A phenylalanine, flanked in its helix by a methionine and another phenylalanine, stands out in this site on a polymerase nucleotidyl transferase domain-containing protein. The site also takes in an acidic loop, strands and further helical surface.

Target sequence: MKVDLTSLMAELKEGLQTLYGDRLKGLYLFGSYARHEADEESDVDVLVVLDRVDNYSQEIDRTGQMVSVLSLEHGVTISRVFATEQRWLEDQTMFFLNVREEAVPV

Starting design, a 75-residue minibinder: GEEAKLELLRRAAYHAYRSAMAVLALEAAIGGREPSDDDRGIIEYLYYRAKEMYQFLSENRSEEEVAELIREAAQ

In silico complex, binder last:
Amino acid sequence: MKVDLTSLMAELKEGLQTLYGDRLKGLYLFGSYARHEADEESDVDVLVVLDRVDNYSQEIDRTGQMVSVLSLEHGVTISRVFATEQRWLEDQTMFFLNVREEAVPV
Amino acid sequence: GEEAKLELLRRAAYHAYRSAMAVLALEAAIGGREPSDDDRGIIEYLYYRAKEMYQFLSENRSEEEVAELIREAAQ
Repeated sequence: MKVDLTSLMAELKEGLQTLYGDRLKGLYLFGSYARHEADEESDVDVLVVLDRVDNYSQEIDRTGQMVSVLSLEHGVTISRVFATEQRWLEDQTMFFLNVREEAVPV
Repeated sequence: GEEAKLELLRRAAYHAYRSAMAVLALEAAIGGREPSDDDRGIIEYLYYRAKEMYQFLSENRSEEEVAELIREAAQ
């Protein structure tokens, strides 16, 4: 079954805007879906850029039910990474260098 | 349907298992040396990916049911 990525990303953005409001500074697709290399086993990787991330696990918990509903509705697992604007723009580790190279704005 | 949902749960269990195993493999490769910033970044990503998948699996399922899904994924 193929993922309707456009619909999924639109619904994800709407849900995150409801949860975070002005705190949401960006949303990006990365990973195999952004590289057009996804297969049936791939999860959808998204980067959620927030004004601050004081407790990473709290952001996982806050978004968990909304993301789970979307996963069930679209038949795909979703991986979400949280970062502050500063980290997204300035972190020079290989992970963030690679994400910035392939990221697609949602 | 129920079969599509079960397949999605098995996939989530597979990702949780594989991400956890990748953390262990990387930690073993690091051994006694100080982890680099790159090591820490990859470990953080994989750790939280496993946590996210475990959270998904745990919604409306007992700890025993989740453990069984993970055990099956390890095969």

All structures and outcomes here are computed predictions, and none comes from an assay. Each mutant makes replacements in the binder and is compared with the best design so far.

Q: What does D38T, in the binder's second helix, do?

A: Predicted binding is sharply reduced. Binder D38 rests against target M94 and hydrogen bonds to its backbone, whereas the threonine mutant cannot be placed reliably on the target. A branched, neutral side chain may be unable to reproduce that arrangement.

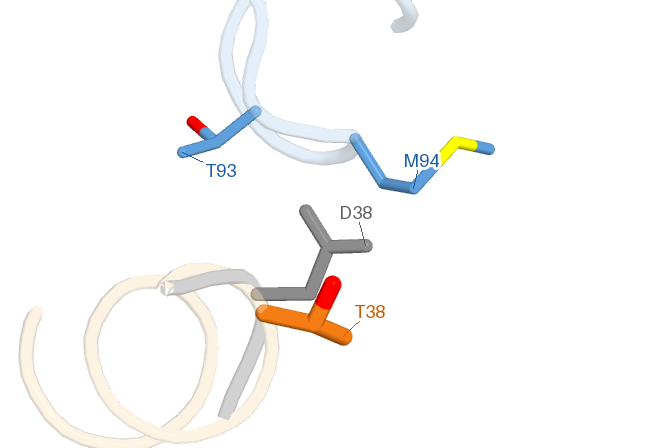
D38T overlaid on the earlier pose, with the old side chain gray, the new one orange and target T93 and M94 blue. Only one of the repeated predictions is pictured each time, with dashes for its possible hydrogen bonds; the text counts only contacts that most of the models share.

Q: How does R11L, in the first helix, fare?

A: It is predicted to diminish binding greatly. Binder R11 lies against target E41 and hydrogen bonds to the backbones of loop residues E40 and G75. Leucine's side chain cannot donate such bonds, which may be why no dependable complex emerges.

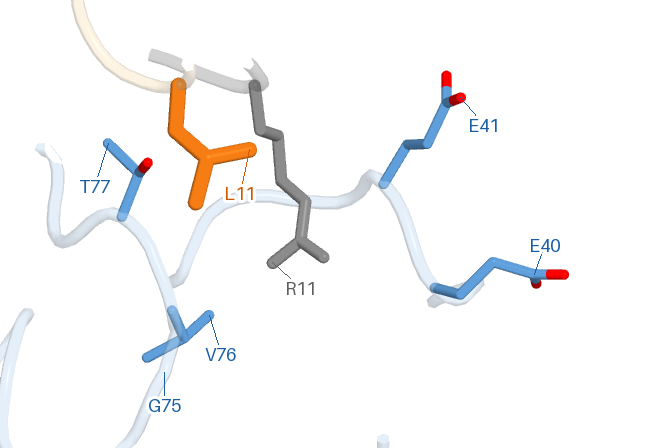
R11L with target E40, E41, G75, V76 and T77.

Q: And A12L, one position along?

A: Predicted binding falls steeply. Binder A12 only grazes target T77, and with leucine the binder's placement becomes uncertain. The gap probably has too little room for the larger side chain.

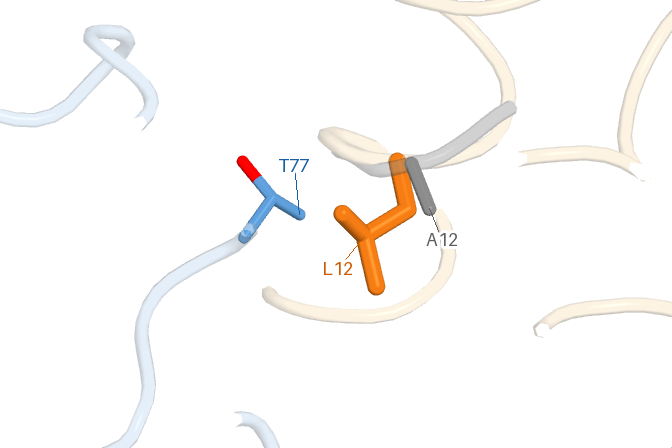
A12L overlaid on the earlier pose, beside target T77.

Q: What follows from G41T, in the second helix?

A: Predicted binding is greatly improved, and G41T is carried forward. Glycine makes no lasting contact, but threonine nestles against target T93, F95 and F96, while binder D38 also gains contact with T93. Covering this largely nonpolar patch is the likely benefit, and replacing a flexible glycine may steady the helix too.

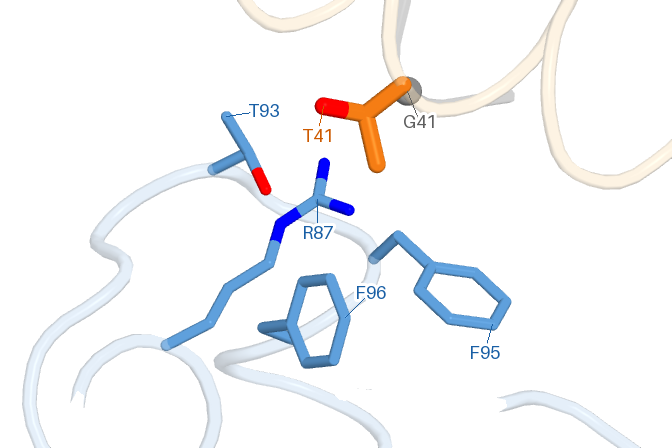
G41T with target R87, T93, F95 and F96.

Q: What does A12V do in the first helix of this new design?

A: Predicted binding is reduced. Valine makes fuller contact with target T77 than alanine does, but binder M53 loses its own contact there, and binder R11 loses its bond to the target's E40 backbone. Extra bulk seems to displace useful neighbours.

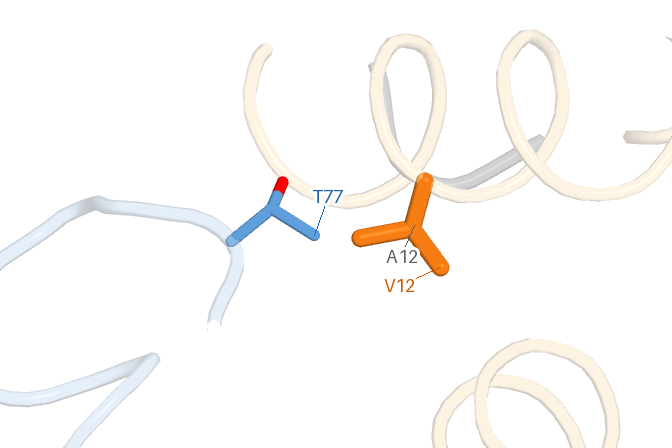
A12V beside target T77.

Q: How does the second-helix pair E52Y+E59D fare?

A: It is predicted to diminish binding severely. Tyrosine keeps glutamate's contacts with target I60 and R80 and adds a hydrogen bond to S79, while the shorter binder D59 no longer reaches target S68. Binder Y48 also parts from target I60, and binder Q55 loses its bond to R80. The ring may crowd its neighbours, though neither replacement is tested alone.

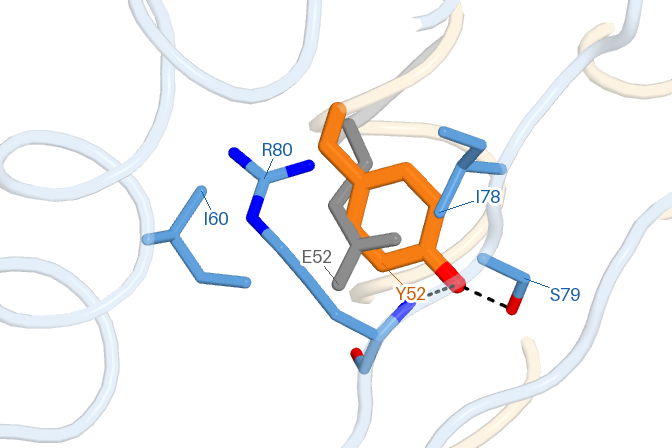
E52Y with target I60, I78, S79 and R80.

Q: What about K51S+E52W, in the same helix?

A: Predicted binding is much reduced. Serine gives up the lysine's hydrogen bond to target S57. Tryptophan still touches target I60 and R80 but lacks the bond to the R80 backbone, and binder Y48 again leaves I60. Bulk at binder position 52 is a plausible cause, but K51S may contribute.

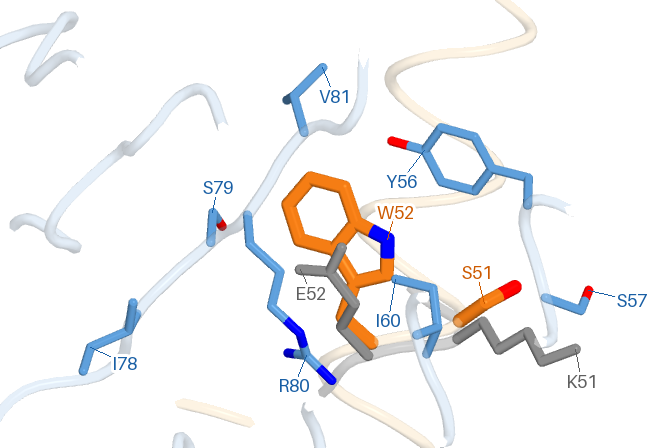
K51S+E52W with target Y56, S57, I60 and I78 through V81.

Q: What comes of the adjacent replacements E52D+M53F?

A: They are predicted to diminish binding. Aspartate trades glutamate's packing and backbone bond for a salt bridge with target R80, and phenylalanine adds target I78 to methionine's strand contacts, T77 and S79. Meanwhile, binder R11 and H15 lose hydrogen bonds to target G75 and D43, respectively. Local gains may be outweighed by losses on the other helix.

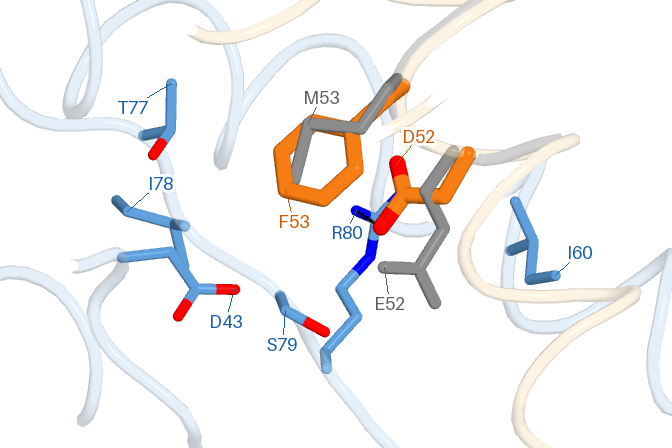
E52D+M53F with target D43, I60 and T77 through R80.

Q: How does I43M, in the second helix, compare?

A: Predicted binding is essentially unchanged, and the replacement is not kept. Neither side chain makes sustained contact with the target, so swapping one hydrophobic residue for another probably matters little here.

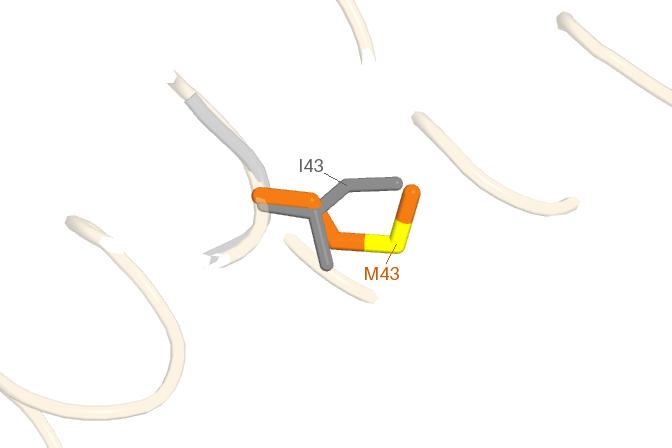
I43M, with no target residue near enough to draw.

Q: What does the first-helix pair L8F+A12S do?

A: Predicted binding drops sharply. Phenylalanine retains leucine's contacts with target L72, G75, V76 and T77 and adds S71, while serine, like alanine, just brushes T77. Binder H15, however, loses its hydrogen bonds to target E41 and D43. Either replacement could be shifting the helix against the acidic loop.

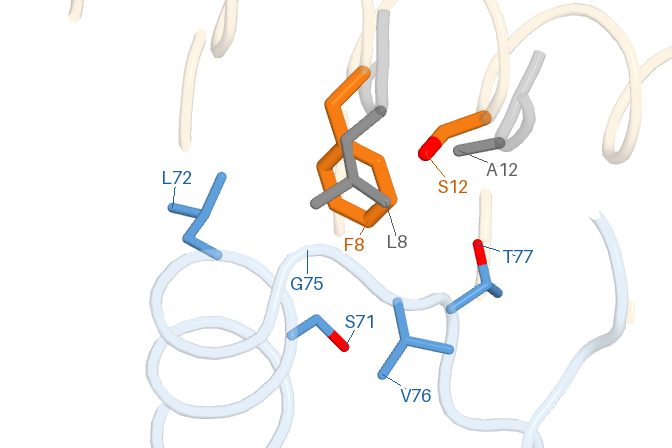
L8F+A12S with target S71, L72, G75, V76 and T77.

Q: And Y45I+R49D, in the middle of the second helix?

A: Predicted binding is greatly reduced. Binder Y45 ordinarily lies against target V81 and F95, and binder R49 forms a salt bridge with target D43. The mutant has no trustworthy docked position. It both removes an aromatic ring and puts an acid where it would face another acid, and these likely costs cannot be separated.

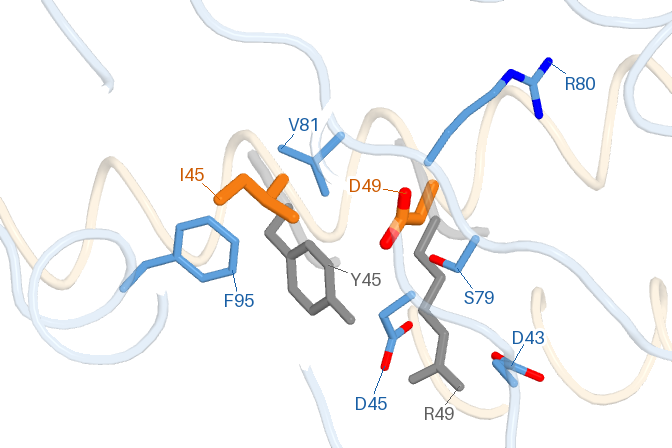
Y45I+R49D with target D43, D45, S79, R80, V81 and F95.

Q: What happens with D38Y, early in the second helix?

A: It is predicted to diminish binding heavily. Tyrosine keeps neither aspartate's packing against target T93 and M94 nor its backbone bond, and binder T41 loses touch with target T93 and F95. Together with D38T, this suggests that aspartate's compact, polar shape suits the spot.

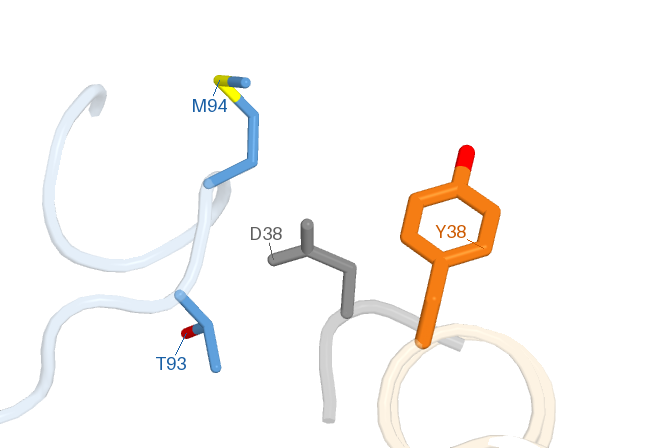
D38Y with target T93 and M94.

Q: How does R11W fare in the first helix?

A: Predicted binding is reduced. Tryptophan leans on target E40 and E41 but forfeits arginine's backbone bonds and its salt bridge to E41. Binder H15 also loses target D43. As with R11L, the loop appears to prefer a flexible, positive hydrogen bond donor.

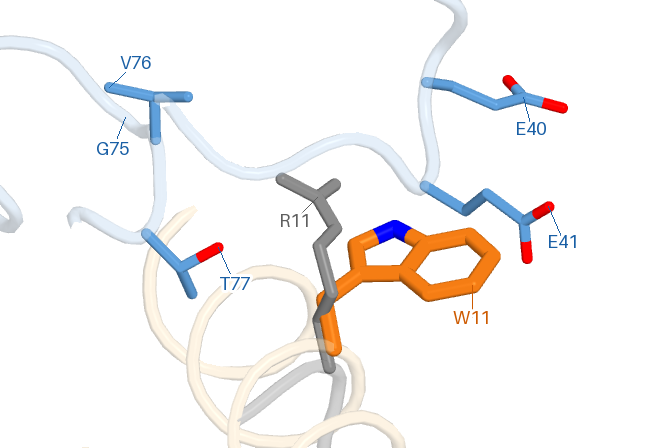
R11W with target E40, E41, G75, V76 and T77.

Q: What results from Y48W+F56I, which changes two second-helix aromatics?

A: The pair is predicted to diminish binding. Tryptophan adds target S57 to tyrosine's contacts with Y56 and I60. Isoleucine merely skims target S68, where phenylalanine covers S68, S71 and L72, and binder L8 slips off target G75 and V76. The lost coverage may dominate, though the two effects are not isolated.

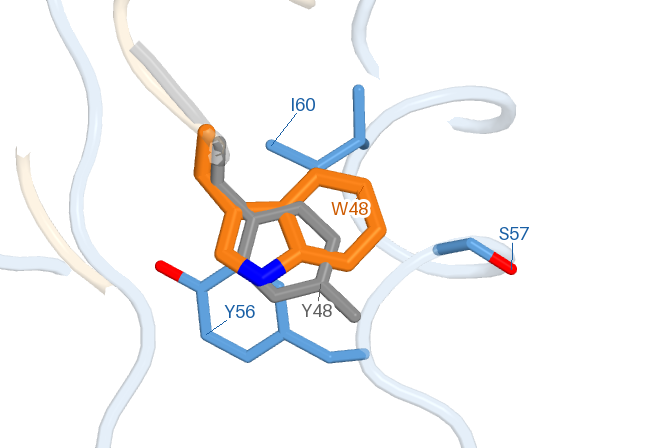
Y48W with target Y56, S57 and I60.

Q: What does L8E do, early in the first helix?

A: Predicted binding is far lower, with no reliable model of the complex. Binder L8 sits against target L72, G75, V76 and T77, a mostly nonpolar surface where burying a charge is probably costly.

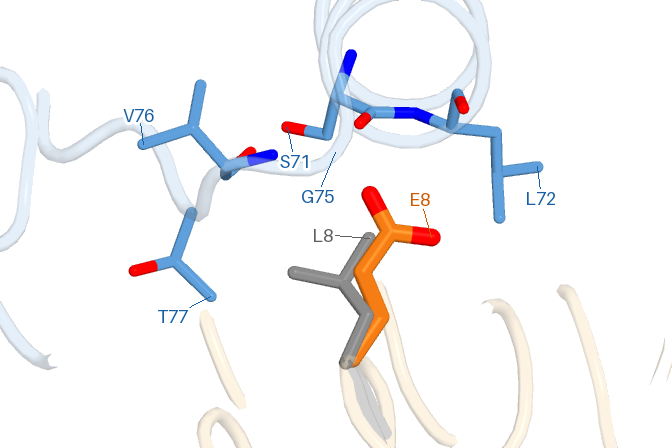
L8E overlaid on the earlier pose, with target S71, L72, G75, V76 and T77.

Q: How does T41V+E52G, in the second helix, compare?

A: Predicted binding is about the same, and the pair is not kept. Valine meets target T93, F95 and F96 just as threonine does, suggesting that shape matters more than the hydroxyl. Glycine gives up most contact with target I60 and R80, while binder K51 gains a salt bridge to target D61. Opposing effects could be cancelling.

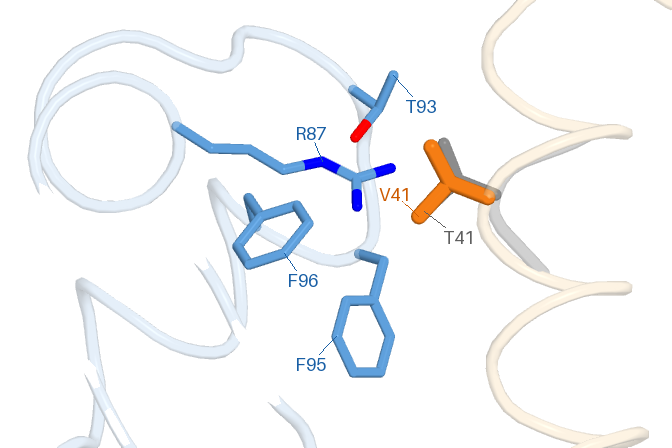
T41V with target R87, T93, F95 and F96.

Q: What about Y14R+E59L, with one replacement in each of these helices?

A: The pair is predicted to boost binding, and both are carried forward. Binder Y14 has no stable target contact, but R14 forms a salt bridge with target E41, as binder R18 now does too. Leucine exchanges glutamate's hydrogen bond to target S68 for glancing contact with G64, Q65 and S68. Better charge matching is a reasonable explanation, though neither replacement can be credited alone.

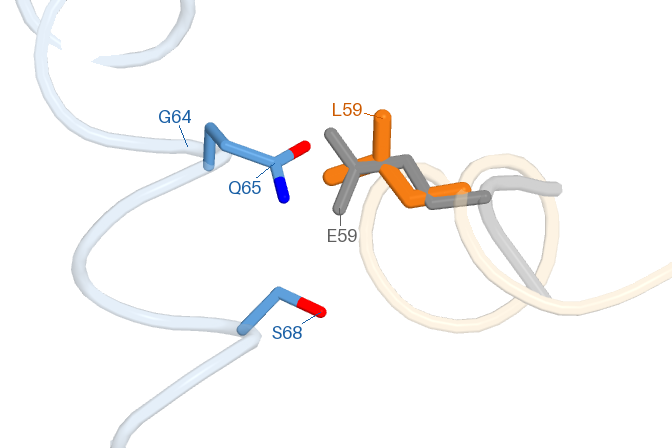
E59L with target G64, Q65 and S68.

Q: What does the second-helix replacement E52G do by itself?

A: Predicted binding is effectively unchanged, so glutamate stays. Glycine loses contact with target I60 and the bond to the R80 backbone, scarcely reaching R80 at all, while binder Y48 gains target S57. Glutamate's contacts therefore seem to bring little net benefit.

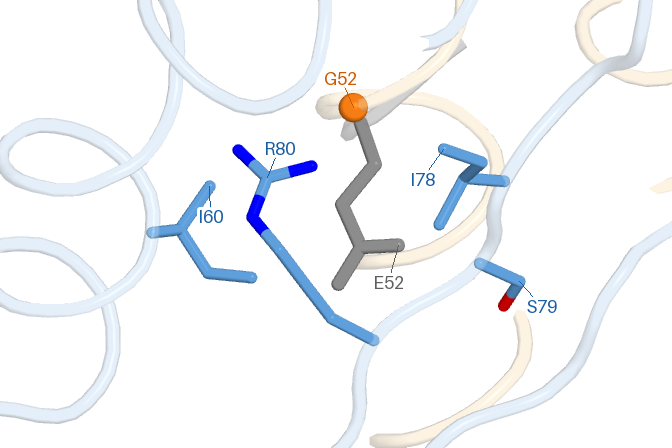
E52G with target I60, I78, S79 and R80.

The best design overall is G41T+Y14R+E59L, whose predicted binding is greatly improved over the start and whose interface is modelled with confidence.

Final sequence: GEEAKLELLRRAARHAYRSAMAVLALEAAIGGREPSDDDRTIIEYLYYRAKEMYQFLSLNRSEEEVAELIREAAQ

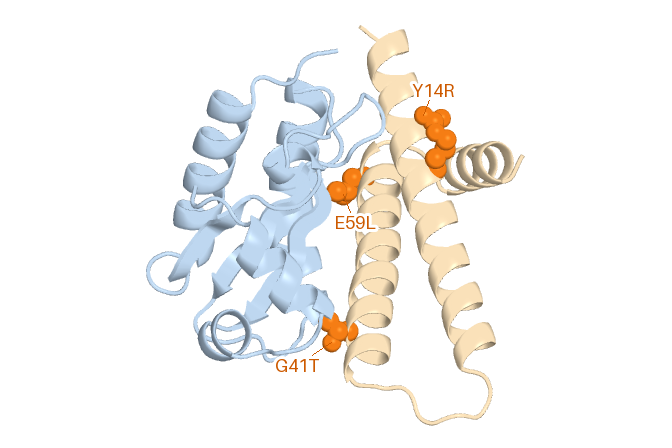
The final complex, with the target pale blue, the binder pale orange and the side chains that differ from the start as orange spheres.

The predictions favor a binder that meets the target's acidic loop with positive charges and hydrogen bond donors. Binder R11 bonds to loop backbones, R14 and R18 pair with target E41, and binder H15 and R49 engage target D43. At the target's T93 to F96 patch, they favor aspartate at binder position 38 and a small branched residue at 41, threonine or probably valine.

Nonpolar coverage completes the modelled interface: binder L8 and F56 around target L72, binder Y45 on target V81 and F95, and binder Y48 on target Y56 and I60. The evidence for these aromatics, as for binder R14 and R49, comes only from paired replacements.

The predictions disfavor a negative charge at binder position 8, losing the arginine at 11, enlarging the alanine at 12 and leaving glycine at 41. Position 52 can do without its side chain, yet both mutants with a large ring there fare poorly, so added contact seems worth having only when the neighbouring interactions survive.